A binder for this site has to cover greasy and polar groups at once. The target, a bacterial ArsR-type helix-turn-helix protein, presents helices and loops where isoleucine, leucine and tryptophan lie among histidines, glutamines and charged side chains. Burying the first kind tends to pay, while burying the second costs energy unless something replaces their hydrogen bonds to water.

Target sequence: MLIDQIKALASDIRMQMLEWLKDPEGNFPPQGHGAPKEIGICMTHLQHKAALSASSTSSHLAILQQAGLVEATRIGKWTYFRRNESALAAFAEQLKREL

Starting nanobody: QVQLVETGGGLVQPGGSLKLSCAASGSISSLNLMGWYRQAPGKQRELVATMFDDGGINSEDSVKGRFTISRDNAKNTVYLQMNSLKPEDTAVYYCNAGVYEGRPKHYWGQGTQVTVSS

Computed backbone of the complex, before any changes:
Amino acid sequence: MLIDQIKALASDIRMQMLEWLKDPEGNFPPQGHGAPKEIGICMTHLQHKAALSASSTSSHLAILQQAGLVEATRIGKWTYFRRNESALAAFAEQLKREL
Amino acid sequence: QVQLVETGGGLVQPGGSLKLSCAASGSISSLNLMGWYRQAPGKQRELVATMFDDGGINSEDSVKGRFTISRDNAKNTVYLQMNSLKPEDTAVYYCNAGVYEGRPKHYWGQGTQVTVSS
């Protein structure tokens, strides 16, 4: 579990995605399909900001999600990603204790 | 480095059409995306349409069916065909290009004004 979170964060772009998701309003344009940014940021906006292919973006988000560091919410045909703040806080506390 | 040159903006009546062009130049043949953003006075810059190097297209819902993004690969040029223009489409339109080289890099044009007014 801890090692999986460390592996998920061993990527400049995955760390960047988490950083961008700290401020969805400041980092991403308005989402035209109506979902509030509190729900998360849709994959295509993350793809655009990362300047990656759809498959690369999906793979990075899956790695973060499998480690429990982001959460996905599906509304209609759109999937939105947001930080799992409780998981990230727990990870940071565990690192402080063990390192 | 990449330079982006936009053309095609102007004044048009509601219901009219314009075609924007953005030519990319420089040493970059590996751009992963090219597209268009717009910014109306007092508003945030918003995504209009993007074409990714795998052929994927993303467009804002309010422009779907009215705006069409296309690319001429030989000229490294992306186009935005804008039909059925409305006053709410009035904005500065910016060309954007992106590449991933260990981290994302985005390039921006200087913008071209589109004004839809009767």
């Amino acid at each position: 579990m801890l090692i999986d979170q460390i592996k998920a964060l061993a990527s400049d772009i995955r760390m960047q995605m988490l950083e961008w998701l700290k401020d969805p309003e400041g980092n991403f344009p308005p989402q035209g399909h109506g979902a509030p940014k509190e729900i998360g940021i849709c994959m295509t906006h993350l793809q655009h900001k990362a300047a990656l292919s759809a498959s690369s973006t999906s793979s990075h988000l899956a790695i973060l999600q499998q480690a429990g560091l982001v959460e996905a919410t599906r509304i209609g045909k759109w999937t939105y990603f947001r930080r799992n703040e409780s998981a990230l806080a727990a990870f940071a506390e565990q690192l402080k204790r063990e390192l | 480095q990449v330079q982006l040159v936009e053309t095609g903006g102007g004044l048009v009546q509601p219901g009219g059409s314009l075609k924007l062009s953005c030519a990319a130049s420089g040493s970059i043949s590996s751009l992963n995306l090219m597209g268009w953003y717009r910014q109306a006075p007092g508003k945030q810059r918003e995504l209009v349409a993007t074409m990714f190097d795998d052929g994927g297209i993303n467009s804002e819902d309010s422009v779907k069916g009215r705006f069409t993004i296309s690319r001429d690969n030989a000229k490294n040029t992306v186009y935005l065909q804008m039909n059925s223009l409305k006053p709410e489409d009035t904005a500065v339109y910016y060309c954007n290009a992106g590449v991933y080289e260990g981290r994302p890099k985005h390039y921006w044009g200087q913008g071209t004004q589109v004004t839809v007014s009767s």

Numbering runs sequentially along each chain, not by an antibody scheme. Every structure here, and every gain or loss of affinity, is a computed estimate and not a measurement. Each variant is made from the baseline, the best design so far, and compared with it.

What does an aromatic ring do at P104? In the nanobody's CDR3, P104→Y replaces a proline lying against target I13, W20 and A50. The mutation is expected to reduce affinity. No reliable binding pose emerges, perhaps because tyrosine is too large for the space.

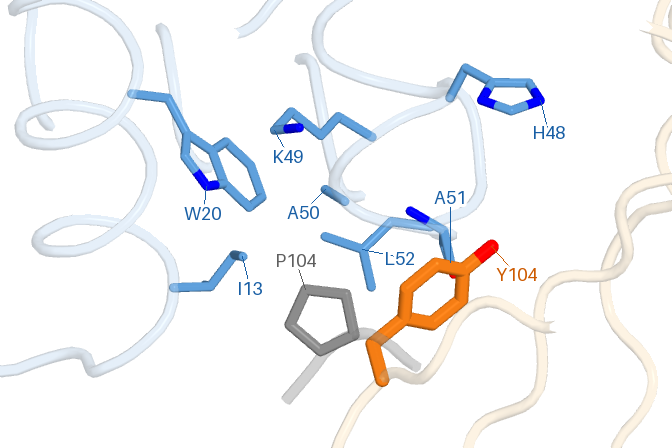
P104→Y laid onto the earlier pose near target I13, W20 and A50, with the old side chain gray, the new one orange and target residues blue. These views use one predicted model apiece and draw its polar contacts as dashes; the text counts only contacts that most of the models share.

How does CDR1 respond to N32→D with L33→I? Binder N32 hydrogen-bonds to the backbone of target A51, and L33 rests on target H48 and A51. Expected affinity falls sharply, and the complex cannot be modelled with confidence. Aspartate lacks asparagine's hydrogen-bond donor and isoleucine branches closer to the backbone, so either could be responsible.

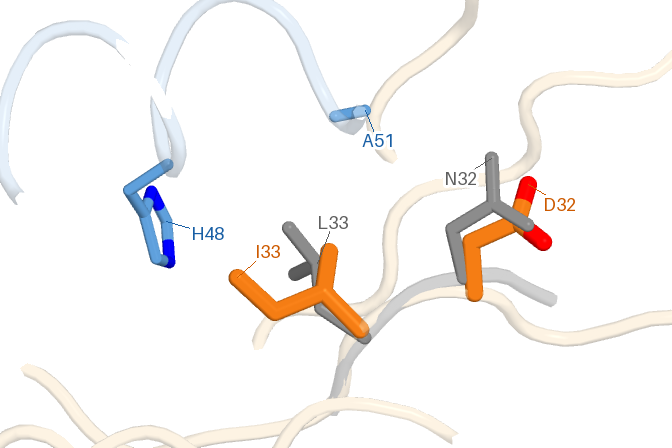
N32→D and L33→I laid onto the earlier pose beside target H48 and A51.

What about F52→Y together with G98→W? Binder F52, in CDR2, covers target Q47 and H48, while G98, in CDR3, only grazes target A51. The pair is expected to reduce affinity greatly, again leaving no dependable pose. Tryptophan adds far more bulk and is the likelier culprit, though this variant cannot separate the two.

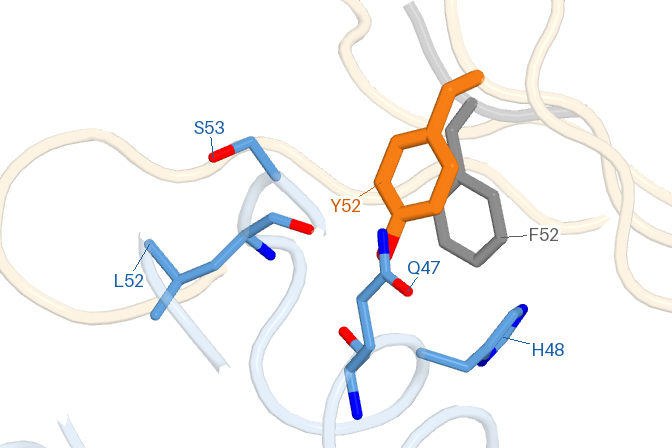
F52→Y laid onto the earlier pose near target Q47 and H48.

What happens with G56→S and N58→Y in CDR2? Binder G56 has no lasting contact, and N58 just brushes target T44 and H45. Together the mutations are expected to enhance affinity, and both join the baseline. Y58 hydrogen-bonds to target H33 and H45 and lies against target H33, T44 and W78. Framework L47 and E60 also engage, although F52 slips off target H48. The ring's longer reach is a plausible explanation, but S56, which touches nothing steadily, could contribute through loop shape.

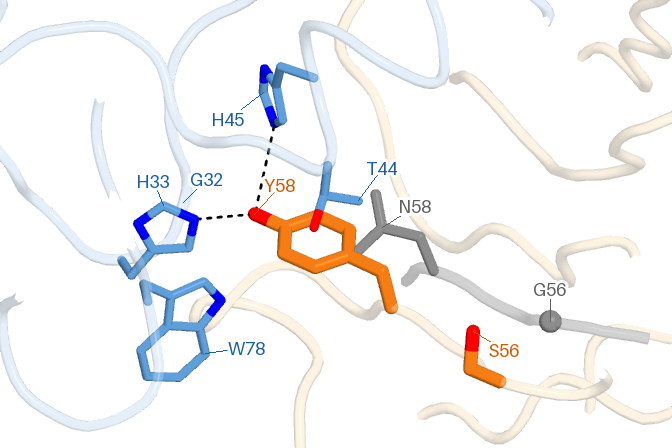
N58→Y and G56→S, with target H33, T44, H45 and W78.

How does threonine compare with proline? P104→T revisits the binder's contact with target I13, W20 and A50. It is expected to enhance affinity and is carried forward. T104 stays against target W20 and A50, hydrogen-bonds to the backbone of A50, and bonds through its own backbone to target Q16. Nearby, binder G102 pairs backbone to backbone with target I13. Binder F52 and Y58 settle onto target H48, while N32 and Y37 lose hydrogen bonds. Threonine probably suits the spot because it stays compact while supplying the donors proline lacks.

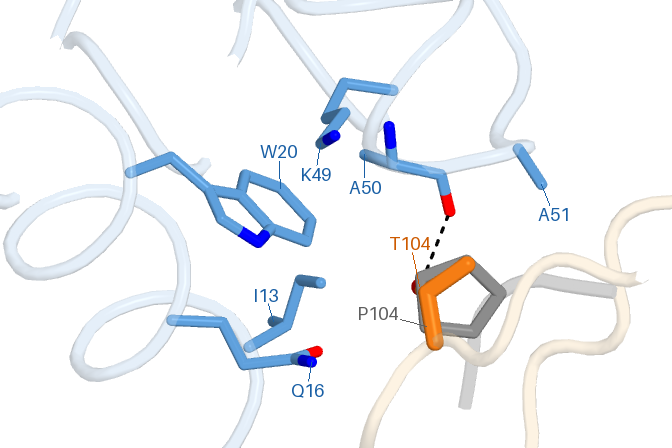
P104→T among target I13, Q16, W20 and A50.

What do L31→I and D53→S do from the sidelines? Neither binder residue, in CDR1 and CDR2 respectively, touches the target consistently. A large drop in affinity is nonetheless expected. The replacements also stay clear, and binder N32 and Q44 even gain hydrogen bonds, so the contacts do not explain the result.

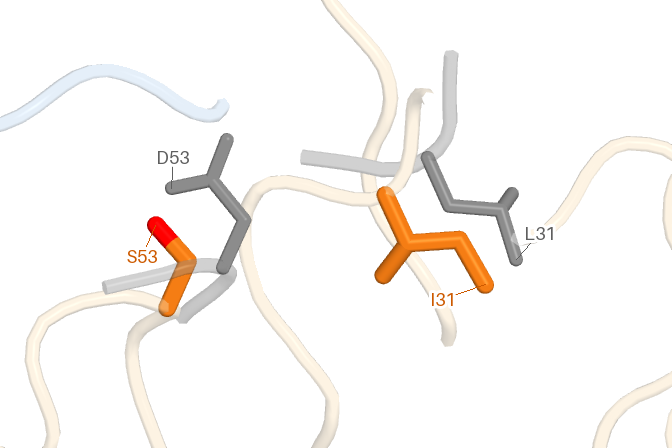
L31→I and D53→S, with no target residue close enough to draw.

And L31→I alone? With D53 retained, this changes just one binder residue outside the interface. It is expected to reduce affinity, though by less than the pair, which suggests that D53→S added to the loss. I31 still has no steady partner, so an effect on loop shape is only a guess.

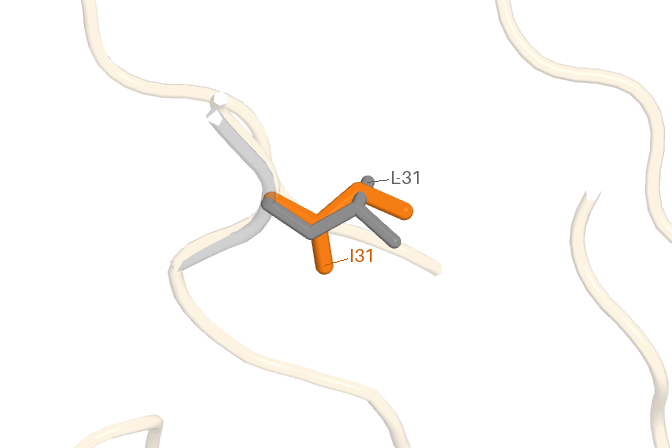
L31→I, with no target residue within drawing distance.

What follows from G102→S with R103→I? In CDR3, G102 makes the backbone bond to target I13, and R103 lies along target D12 and Q16. This variant is expected to reduce affinity severely and yields no trustworthy pose. Serine may restrict a backbone that needs glycine's freedom, or the positive charge may be missed beside the target's aspartate.

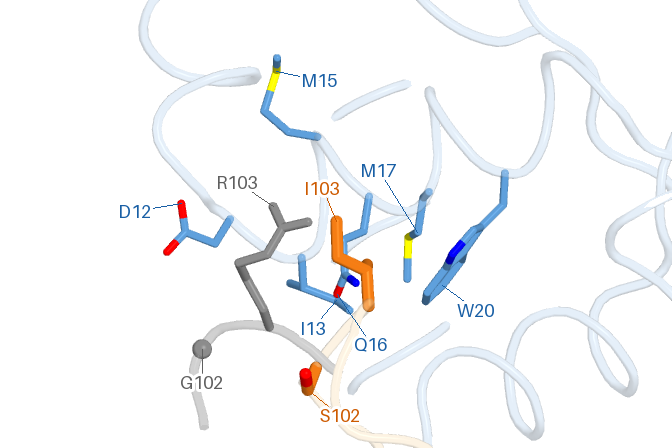
R103→I and G102→S laid onto the earlier pose near target D12, I13 and Q16.

How do Y58→F and G98→S fare together? Binder Y58 now rests on target T44 and H48, and G98 skims target A51. Affinity is expected to drop steeply, with no convincing complex. One mutation removes a hydroxyl near polar groups and the other adds one where there was no side chain. Their effects cannot be told apart.

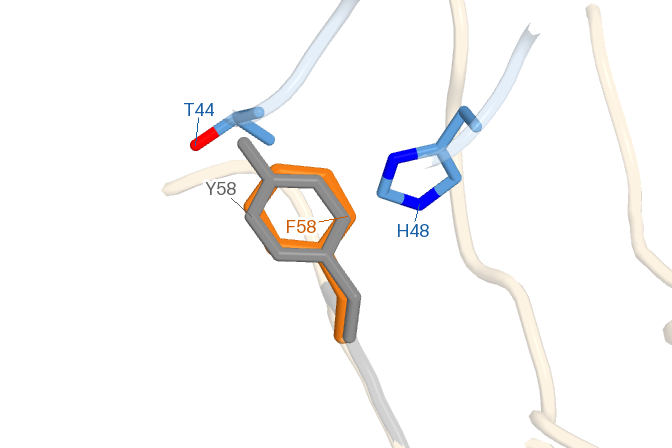
Y58→F laid onto the earlier pose beside target T44 and H48.

What does histidine do in place of arginine? R103→H changes only the binder side chain lying along target D12 and Q16. It is expected to reduce affinity greatly. H103 finds no steady partner, and the neighboring bond between binder G102 and target I13 disappears. Shorter and mostly uncharged, histidine probably cannot hold this stretch of loop in place.

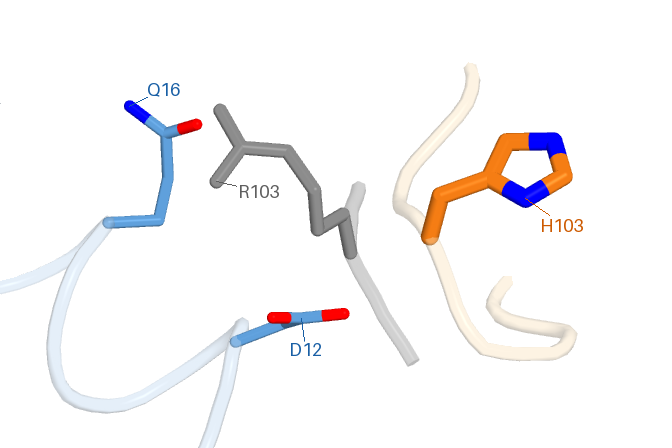
R103→H near target D12 and Q16.

How much does size matter at L33? L33→A trims the binder leucine touching target H48 and A51. Lower affinity is expected. Alanine still meets target A51 but no longer H48, and binder H106 loses its bond to that histidine's backbone. Leucine's length seems useful for spanning both residues.

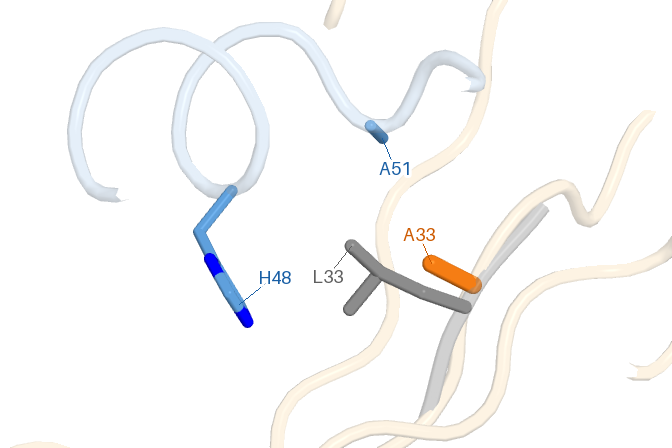
L33→A beside target H48 and A51.

What if L33→T is paired with G98→L? Both binder positions border target A51, and L33 also touches target H48. The combination is expected to reduce affinity substantially. The nanobody docks differently, with T33 hydrogen-bonded to the backbone of target G34 and L98 against target P36. Lost packing at 33 or crowding at 98 could have dislodged it.

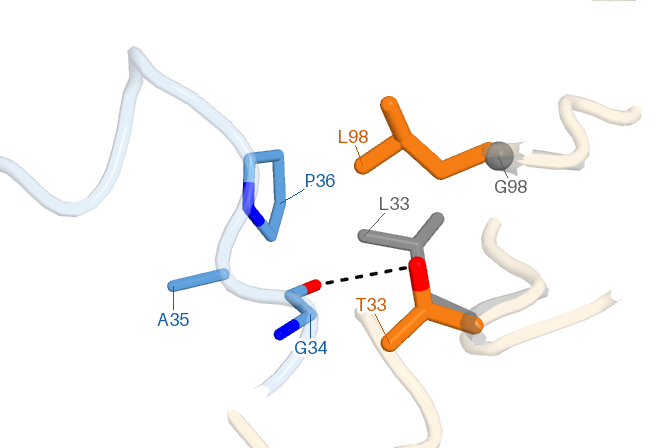
L33→T and G98→L near target G34, A35 and P36, with the old binder laid onto the new pose.

What does a single methyl group do at G98? G98→A modifies the binder glycine at the edge of target A51. This mutation is expected to enhance affinity and enters the baseline. The contact stays marginal, while binder N32 leaves target A51 and H106 loses its bond to the backbone of target H48. Contacts do not account for the gain; alanine may steady CDR3 without crowding it.

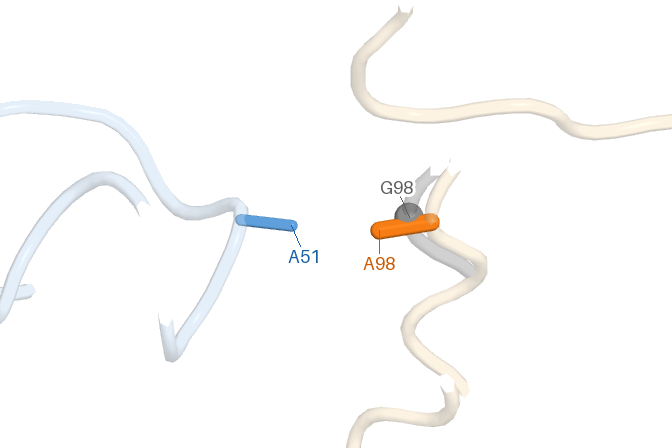
G98→A next to target A51.

How do the polar substitutions Y58→Q and R103→S behave? Binder Y58 covers target T44 and H48, and R103 meets target D12 and Q16. Expected affinity is much lower. Q58 keeps only target H48, whereas S103 still touches both of arginine's partners. The missing ring, the missing charge or both may matter.

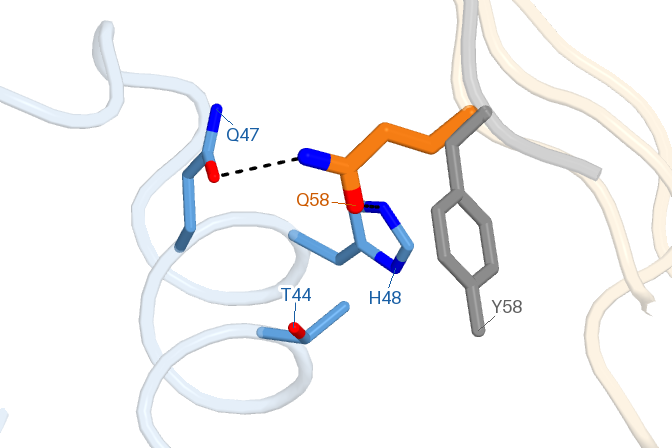
Y58→Q near target T44, Q47 and H48.

What happens when F52 has no side chain? F52→G removes a binder ring that now spans target Q47, H48 and A51. It is expected to reduce affinity drastically, and no credible pose remains. The likely causes are lost packing and a floppier CDR2.

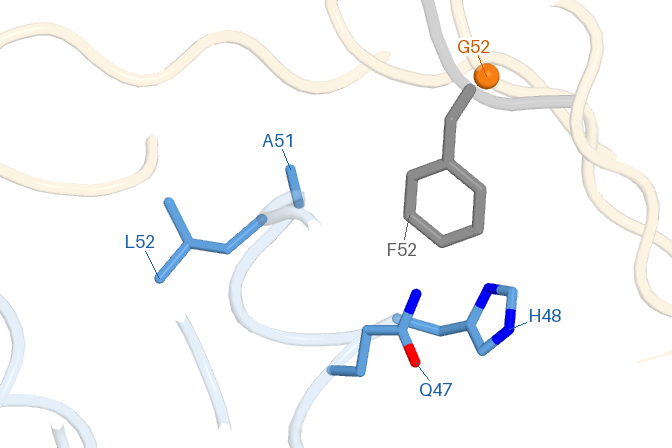
F52→G with target Q47, H48 and A51.

What about F52→Y by itself? This adds a hydroxyl to the same binder ring over target Q47, H48 and A51. A decrease in affinity is expected. Tyrosine keeps all those contacts and hydrogen-bonds to target H48, but binder T50 loses its own bond to that histidine. The hydroxyl may simply displace a better-placed partner.

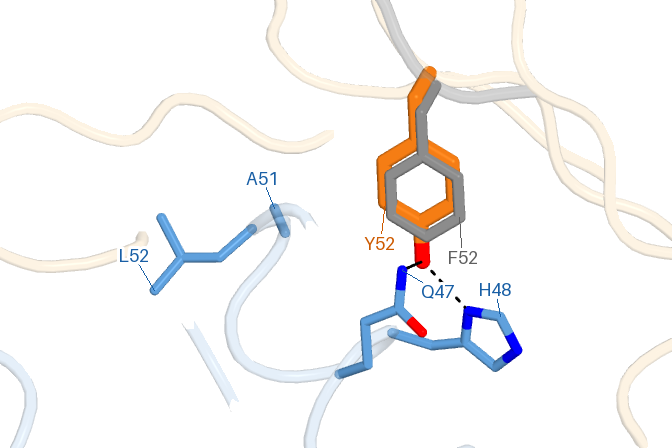
F52→Y against target Q47, H48 and A51.

Where does Y58→Q land on its own? With R103 retained, only the binder ring on target T44 and H48 changes. Affinity is expected to fall a long way, so this mutation alone could account for the earlier loss with R103→S. Glutamine hydrogen-bonds to target Q47 and H48 but gives up T44. Those bonds apparently cannot replace a broad, rigid ring.

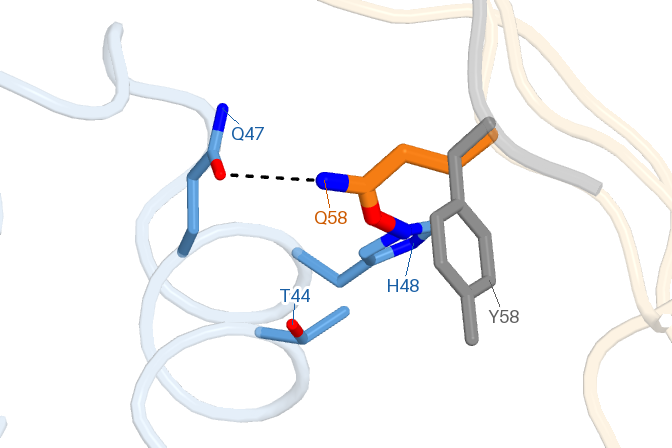
Y58→Q on its own, beside target T44, Q47 and H48.

How does a charge sit at position 104? T104→D replaces the binder threonine that touches target W20 and hydrogen-bonds to target Q16 and A50. It is expected to reduce affinity sharply, with no well-defined pose. Aspartate's side chain cannot donate a hydrogen bond to a backbone carbonyl, and burying its charge beside tryptophan is probably costly.

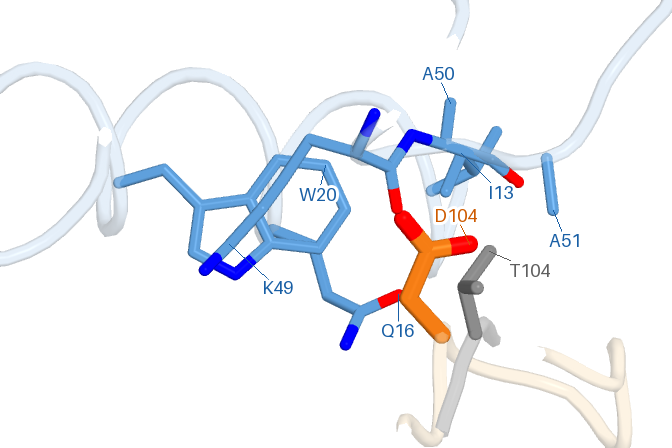
T104→D laid onto the earlier pose near target Q16, W20 and A50.

The best design carries G56→S, N58→Y, G98→A and P104→T. Its interface is confidently modelled, and its expected affinity is far higher than that of the starting nanobody.

Final sequence: QVQLVETGGGLVQPGGSLKLSCAASGSISSLNLMGWYRQAPGKQRELVATMFDDGSIYSEDSVKGRFTISRDNAKNTVYLQMNSLKPEDTAVYYCNAAVYEGRTKHYWGQGTQVTVSS

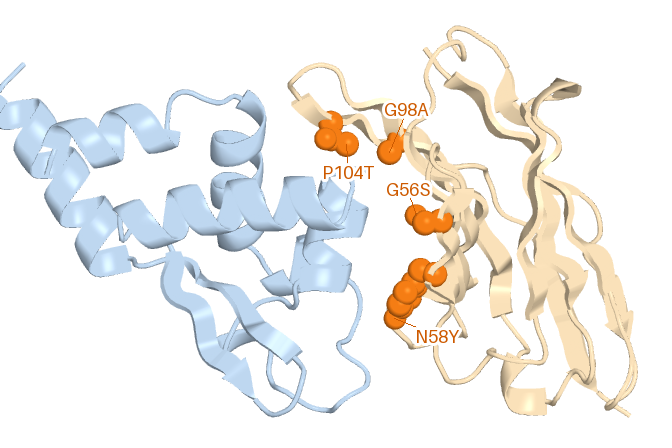
The final complex, with the target pale blue, the binder pale orange and side chains that differ from the start as orange spheres.

The predictions favor a binder that surrounds target H48. That means leucine at binder position 33, phenylalanine at 52 and tyrosine at 58, with L47 alongside and T50 supplying a hydrogen bond. Shrinking these first three side chains is disfavored, and extra hydrogen bonds from 52 or 58 do not guarantee a gain.

CDR3 holds the other patch, around target D12, I13, Q16, W20 and A50. Here the predictions favor the long, positive R103 and a compact, neutral hydrogen-bond donor at 104, with Y100 on target I13 and L52 and G102 making a backbone bond. Alanine is preferred at binder position 98, where larger residues appear only in poorly faring pairs. They argue against bulk or negative charge at 104, and against assuming that a binder residue such as L31 is free to change because it does not touch the target.